Engineer: A loop histidine stands out in this site, amid aromatic side chains and acidic strands. The target is a PepSY-like domain-containing protein from Nonlabens sp., and the binder is an 89-residue helical miniprotein.

Target: MRIAVIFLTFLFTSLSASCQNKQAGKVPDVVIAAFEAKYPGEHDPDFELDAHGYWEAHFKKDGEKYRADFYADGRWRETENSIKDKEIPKAIQKAIEKEFPDRKITEAEHVISATLGEFWDIEFKQKGKNMDVMYRKDGTKV

Starting binder: VDEEAEKLERMDVREIERMMRLLEEFEEKGGSGEKMPEEMRRMYEDFKEELTILYKAMENGKFDRSDKSDRRLRISIKILMEKMLKELA

The predicted pose of the binder on its target:
């Protein structure tokens, strides 16, 4: 336990110190290269740094707006696009009608994640902060 | 309310400690070596990446439990940990 904590701390300190300090706001070349490799032919992405250090590539594909997230080292993390309510898979629509019949959908996203796989993130209006639920295509929750 | 807030904070620390033990077990089994099945190797690398980002976010004070991206991060780490524990059993 103590050895593992010291190891992770040492590893993070070494990597963090070399990567972050003077590159704030400037997208790493490795992220640009990763985007071009994953999305050949997609041009002019707008890169934004997320608060946690992910790089967000905002681009259009087939007339739809997409966001692809990359770690600072260039590994792809996830890609998402907003969809219309009618584009939500039918099994998910049924699950929503059953569990949240009176709630208004404020956003629906289709997401492909390297670690979570494919899901739909449905955001609902409520008092205070909106809530969201992540669904698989068959209507079950992630 | 104070008990629940304390529980959430302690759960984060306990989750990190369990994840560290999981990494130690994989490494003791030659987890980063050629003996590991490719599927297990990918799970291990993904777990390390997501854990690094979580730790960095917590260290920098940028972790927000109510943020959609932070929730996806926590869920991905939990799922990867569960899969890795299943393979060790």

Analyst: Every structure and outcome here is predicted, not measured. Each mutant is built on the best design so far, the baseline, and compared with it.

Engineer: Binder Lys68, on helix 3, forms salt bridges with target Glu107, Glu109 and Glu123. Does the K68R mutant lose affinity?

Analyst: No, predicted affinity is preserved. The binder repositions, and arginine pairs with Glu107, Glu109 and Asp121. Either positive side chain seems to suit this acidic patch. The baseline stays.

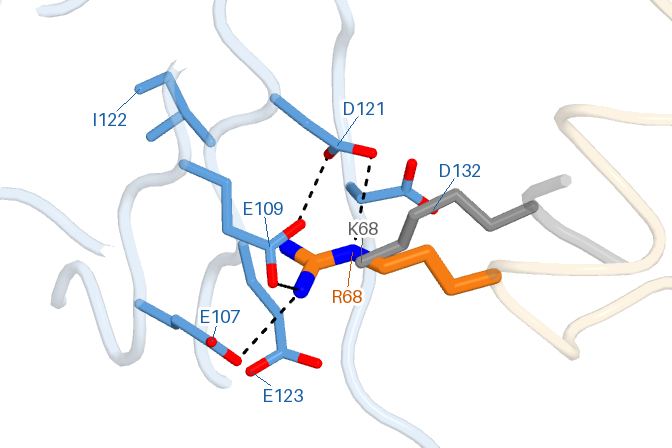
K68R near target Glu107, Glu109, Asp121 and Glu123, with the old side chain gray, the new orange and target residues blue. The close-ups each come from a single predicted structure, whose polar contacts are dashed; some don't hold up in repeat predictions, and the text doesn't count them.

Engineer: Binder Arg72 pairs with target Glu78, Glu80, Glu109 and Asp121. R72Y: good idea or bad?

Analyst: Bad; predicted binding drops, so we keep arginine. The mutant cannot be placed reliably, leaving its contacts unknown, but neutral tyrosine presumably cannot satisfy those carboxylates.

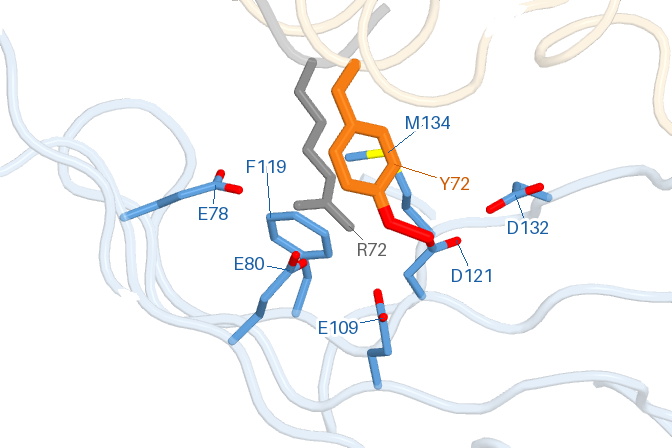
R72Y with target Glu78, Glu80, Glu109 and Asp121.

Engineer: Binder Glu24 grazes target Ile3 and Ala4, while Arg71 bridges to target Asp132. Estimate whether E24V with R71A improves, impairs or maintains binding.

Analyst: It likely maintains it, leaving the baseline unchanged. The binder moves, Val24 brushes target Leu8 and Leu11, and Ala71 has no lasting contact. The Asp132 bridge looks dispensable.

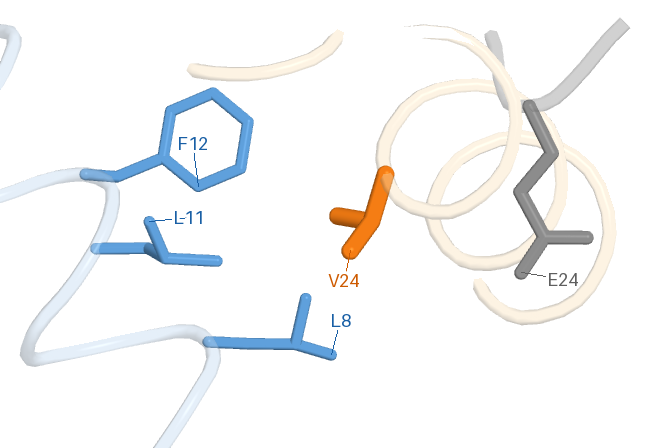
E24V with target Leu8, Leu11 and Phe12, the old binder overlaid on the new pose.

Engineer: Binder Val13, on helix 1, has no consistent target contact. Is binding better after V13L?

Analyst: Not better; the prediction is unchanged. Leucine makes no regular contact either, so valine stays.

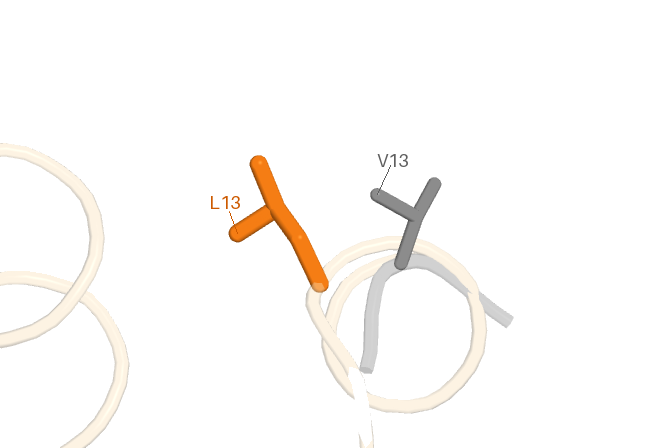
V13L, the old binder overlaid on the new pose, with no target residue close enough to draw.

Engineer: Binder Ala57, on helix 2, rests against target His52. Can you tell me whether A57F damages the interface?

Analyst: No, it likely benefits binding and becomes the baseline. Phenylalanine plausibly offers the histidine ring a broader surface. Elsewhere, binder Met20 meets target Phe7, and binder Glu50 gains a hydrogen bond to target Tyr54.

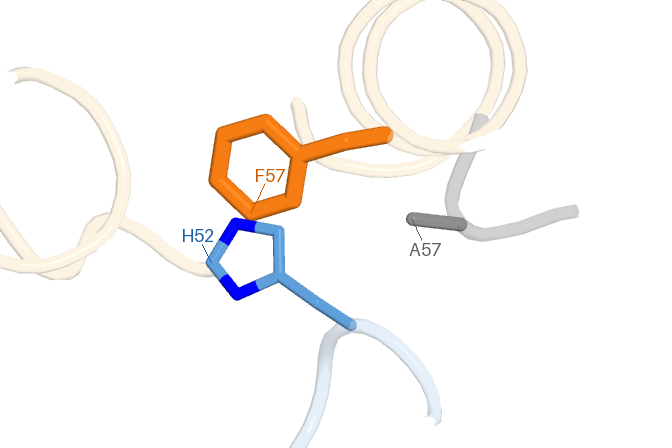
A57F with target His52.

Engineer: Neighbouring Lys56 has no stable target contact. Does K56W lose affinity?

Analyst: No, modelled affinity is preserved. Tryptophan reaches target Leu15, but that contact apparently adds little, and the swap is not kept.

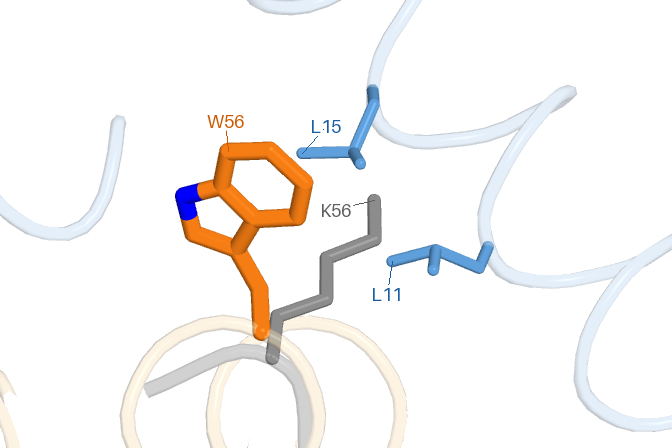
K56W with target Leu11 and Leu15.

Engineer: Binder Leu23 makes no regular target contact, while Arg72 meets the acidic cluster plus target Phe119 and Met134. Is L23Q with R72K a good idea?

Analyst: No, computed binding drops, so both are discarded. Gln23 stays clear of the target. The binder shifts, and Lys72 keeps Glu78, Glu80 and Glu109 but loses Asp121 and Phe119. Arginine's broad guanidinium may span the cluster better, though L23Q could share the blame.

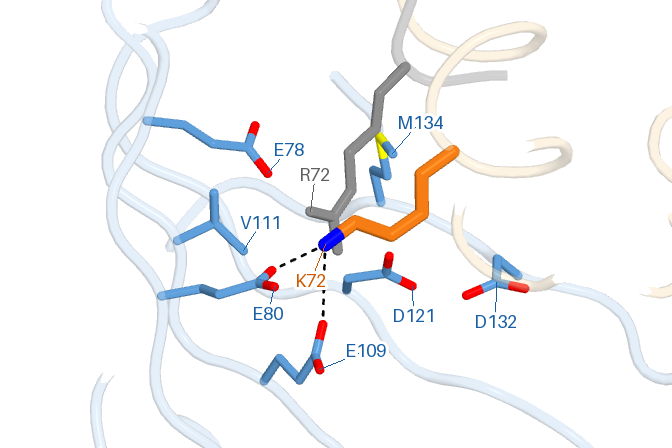
R72K with target Glu78, Glu80, Glu109, Asp121 and Met134.

Engineer: Binder Glu27 lacks a steady partner on the target, and Arg71 touches target Asp132 and Met134. What is your estimate for E27V with R71W?

Analyst: It likely impairs binding, and the baseline stands. Val27 finds no partner, Trp71 only skims Asp132, and binder Lys68 loses target Glu123. Since the alanine mutant tolerates losing both salt bridges, tryptophan's bulk or E27V may be responsible.

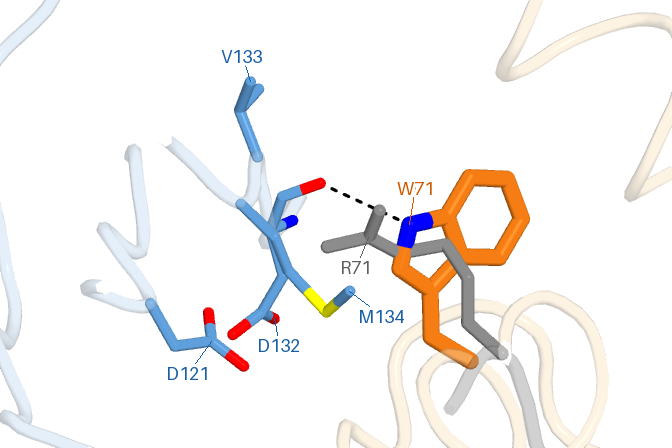
R71W with target Asp121, Asp132 and Met134.

Engineer: Binder Glu28 has no persistent target contact. Is binding better after E28Y?

Analyst: No, it is predicted to be unchanged. Tyrosine doesn't engage the target either, and is not retained.

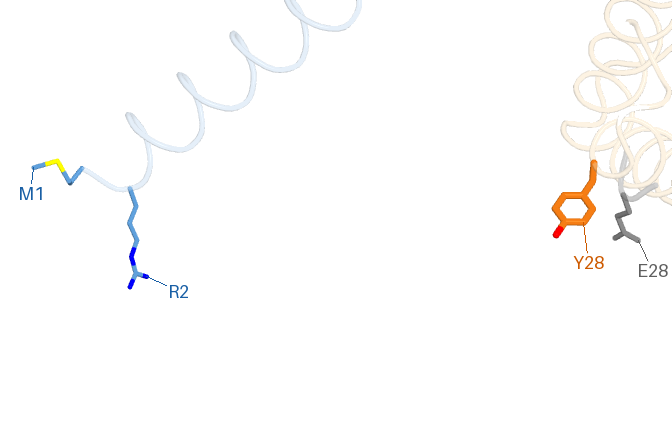
E28Y with target Met1 and Arg2.

Engineer: Binder Ala5 is outside the interface, and Arg71 still bridges to target Asp132. Would A5I with R71L do damage?

Analyst: No, binding likely holds, as does the baseline. Ile5 stays uninvolved, and Leu71 just brushes Asp132 as the binder repositions. Again, position 71 seems not to need a charge.

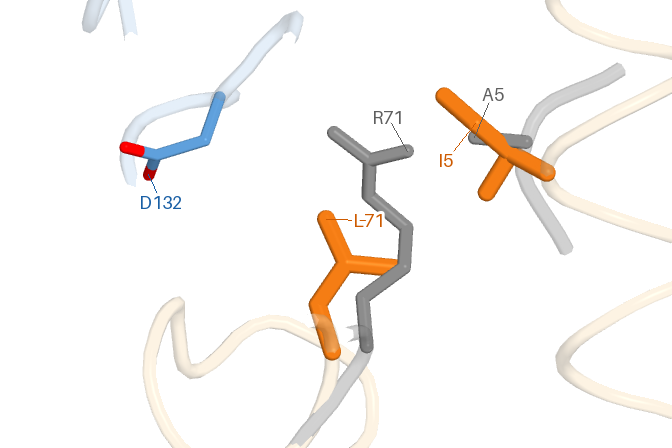
R71L and A5I with target Asp132, the old binder overlaid on the new pose.

Engineer: Binder Asp2 has no regular target contact, while Glu24 now lies against target Ile3. Does D2Q with E24Y lose affinity?

Analyst: No, expected affinity is preserved. Neither new residue holds a contact, suggesting that touching Ile3 from here matters little. Neither swap is kept.

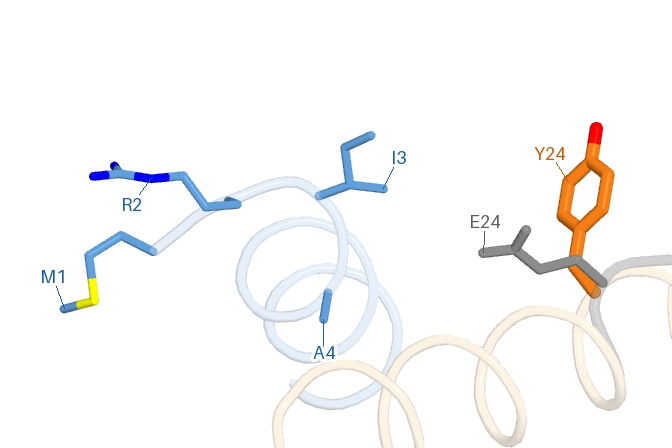
E24Y with target Met1, Arg2, Ile3 and Ala4.

Engineer: On helix 2, binder Glu49 leans on target Tyr71. Glu50 hydrogen-bonds to target Tyr54 and Tyr71 and pairs with Arg77. E49Y with E50F: good or bad?

Analyst: Bad; modelled binding drops, and the glutamates stay. Both rings touch Tyr71, but phenylalanine cannot replace the hydrogen bonds or salt bridge. That probably explains the loss, although the swaps are not separated.

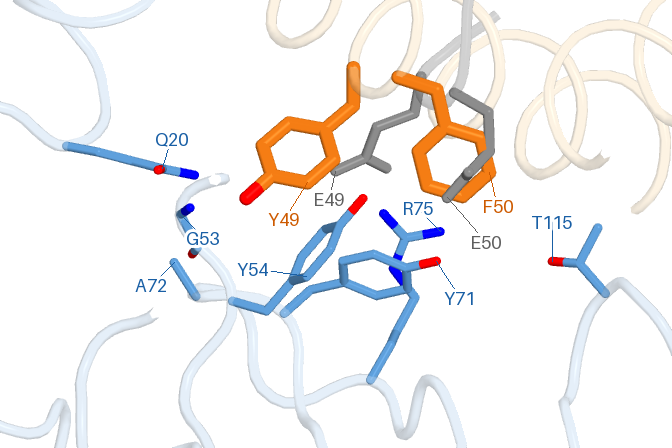
E50F and E49Y with target Tyr54, Tyr71 and Arg75.

Engineer: Binder Asp2 and Gly30, both in helix 1, make no lasting target contact. Can you estimate the effect of D2I with G30Y?

Analyst: It likely improves binding by a large margin, making this the baseline. Neither new residue engages the target, so contacts don't explain it. Replacing glycine might steady the helix, but neither swap can be credited alone.

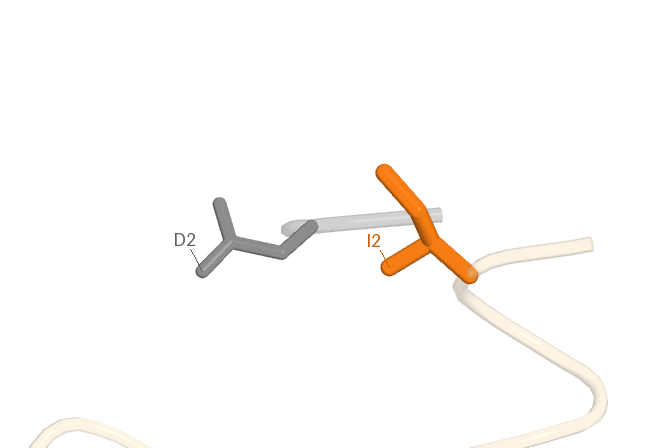
D2I, the old binder overlaid on the new pose, with no target residue close enough to draw.

Engineer: Binder Ser76, on helix 3, lightly touches target Arg77, Thr115 and Leu116. Is binding better after S76I?

Analyst: Better, yes, in the prediction, and it carries forward. Isoleucine settles against Thr115 and Leu116, where a branched hydrocarbon probably fits better than a small hydroxyl. Binder Thr52 also meets target Leu11.

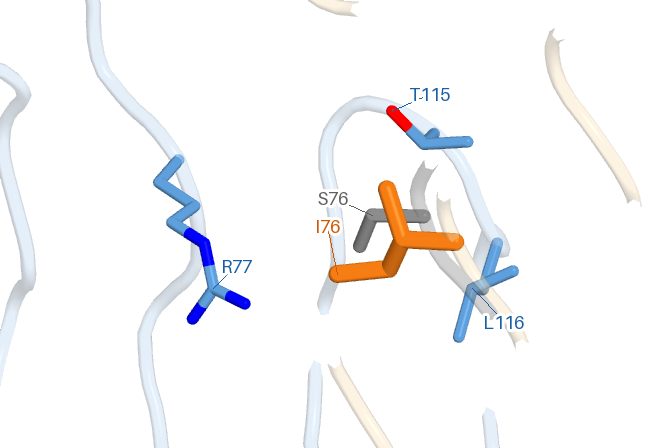
S76I with target Arg77, Thr115 and Leu116.

Engineer: Binder Ile53 sits against target His52 and Tyr54, while Glu59 has no stable contact. Can you tell whether I53A with E59D damages the interface?

Analyst: Yes, binding likely suffers, so the baseline stays. Ala53 keeps His52 but loses Tyr54, and Asp59 grazes target Phe12. Reduced cover over the tyrosine is a plausible cause, though E59D may contribute. Binder Lys83 also loses a hydrogen bond.

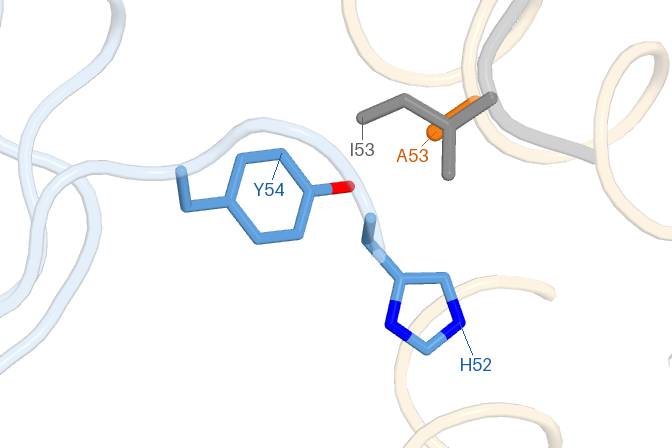
I53A with target His52 and Tyr54.

Engineer: In the baseline, Lys83 makes that bond to the backbone of target Thr115. Does K83Q lose affinity?

Analyst: No, computed affinity is preserved. Glutamine only skims Thr115, so the bond appears optional. Lysine remains.

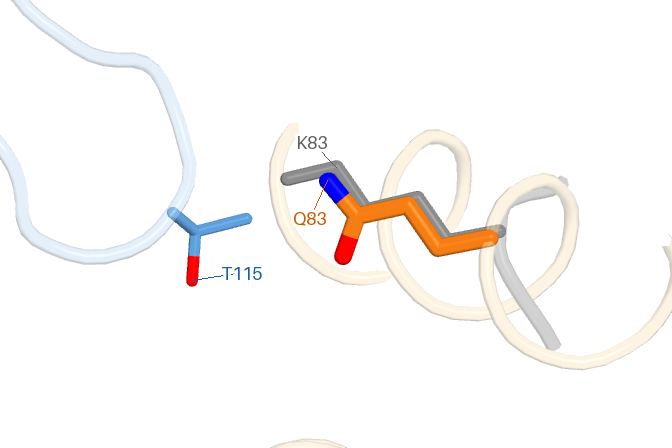
K83Q with target Thr115.

Engineer: Binder Glu45 brushes target Arg75, and Ile79 lies against target Thr115 and Leu116. Is E45L with I79E a good idea?

Analyst: Good idea; predicted affinity rises, and both are kept. Leu45 rests on Arg75, perhaps along its hydrocarbon stem. Glu79 retains both neighbours, while binder Thr52 loses target Leu11. Leucine's closer fit may help, but the swaps' shares are unknown.

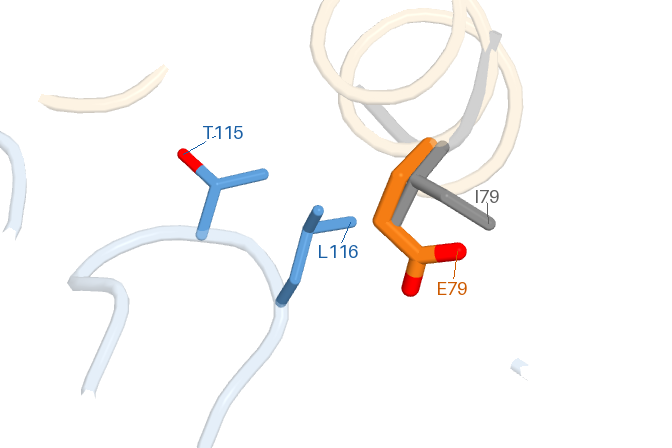
I79E with target Thr115 and Leu116.

Engineer: Which design comes out best?

Analyst: That one, carrying D2I, G30Y, E45L, A57F, S76I and I79E. Its interface is confidently modelled, and its predicted binding is far better than at the start.

Final binder: VIEEAEKLERMDVREIERMMRLLEEFEEKYGSGEKMPEEMRRMYLDFKEELTILYKFMENGKFDRSDKSDRRLRIIIKELMEKMLKELA

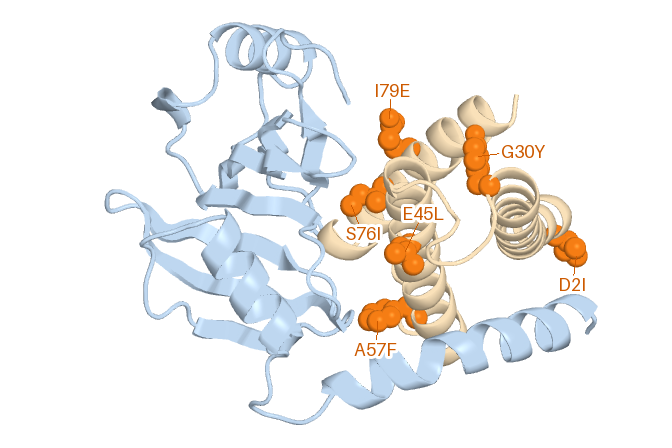
The final complex, target pale blue and binder pale orange, with side chains that differ from the start as orange spheres.

Engineer: So what does this target want?

Analyst: The predictions favor arginine at binder position 72 and a positive side chain at 68, facing the acidic strands. Binder Glu50 supplies a carboxylate for target Tyr54, Tyr71 and Arg77, while Asp46 pairs with target Arg75. Substantial nonpolar side chains suit binder 53 and 57, around target His52, and 76, against target Thr115 and Leu116. Binder Met20 covers the target's hydrophobic helix at Phe7.

Ile2 with Tyr30, and Leu45 with Glu79, are supported only as pairs. Avoid tyrosine at 72 and, on evidence from paired swaps, lysine there, aromatics replacing Glu49 and Glu50, alanine at 53 and tryptophan at 71.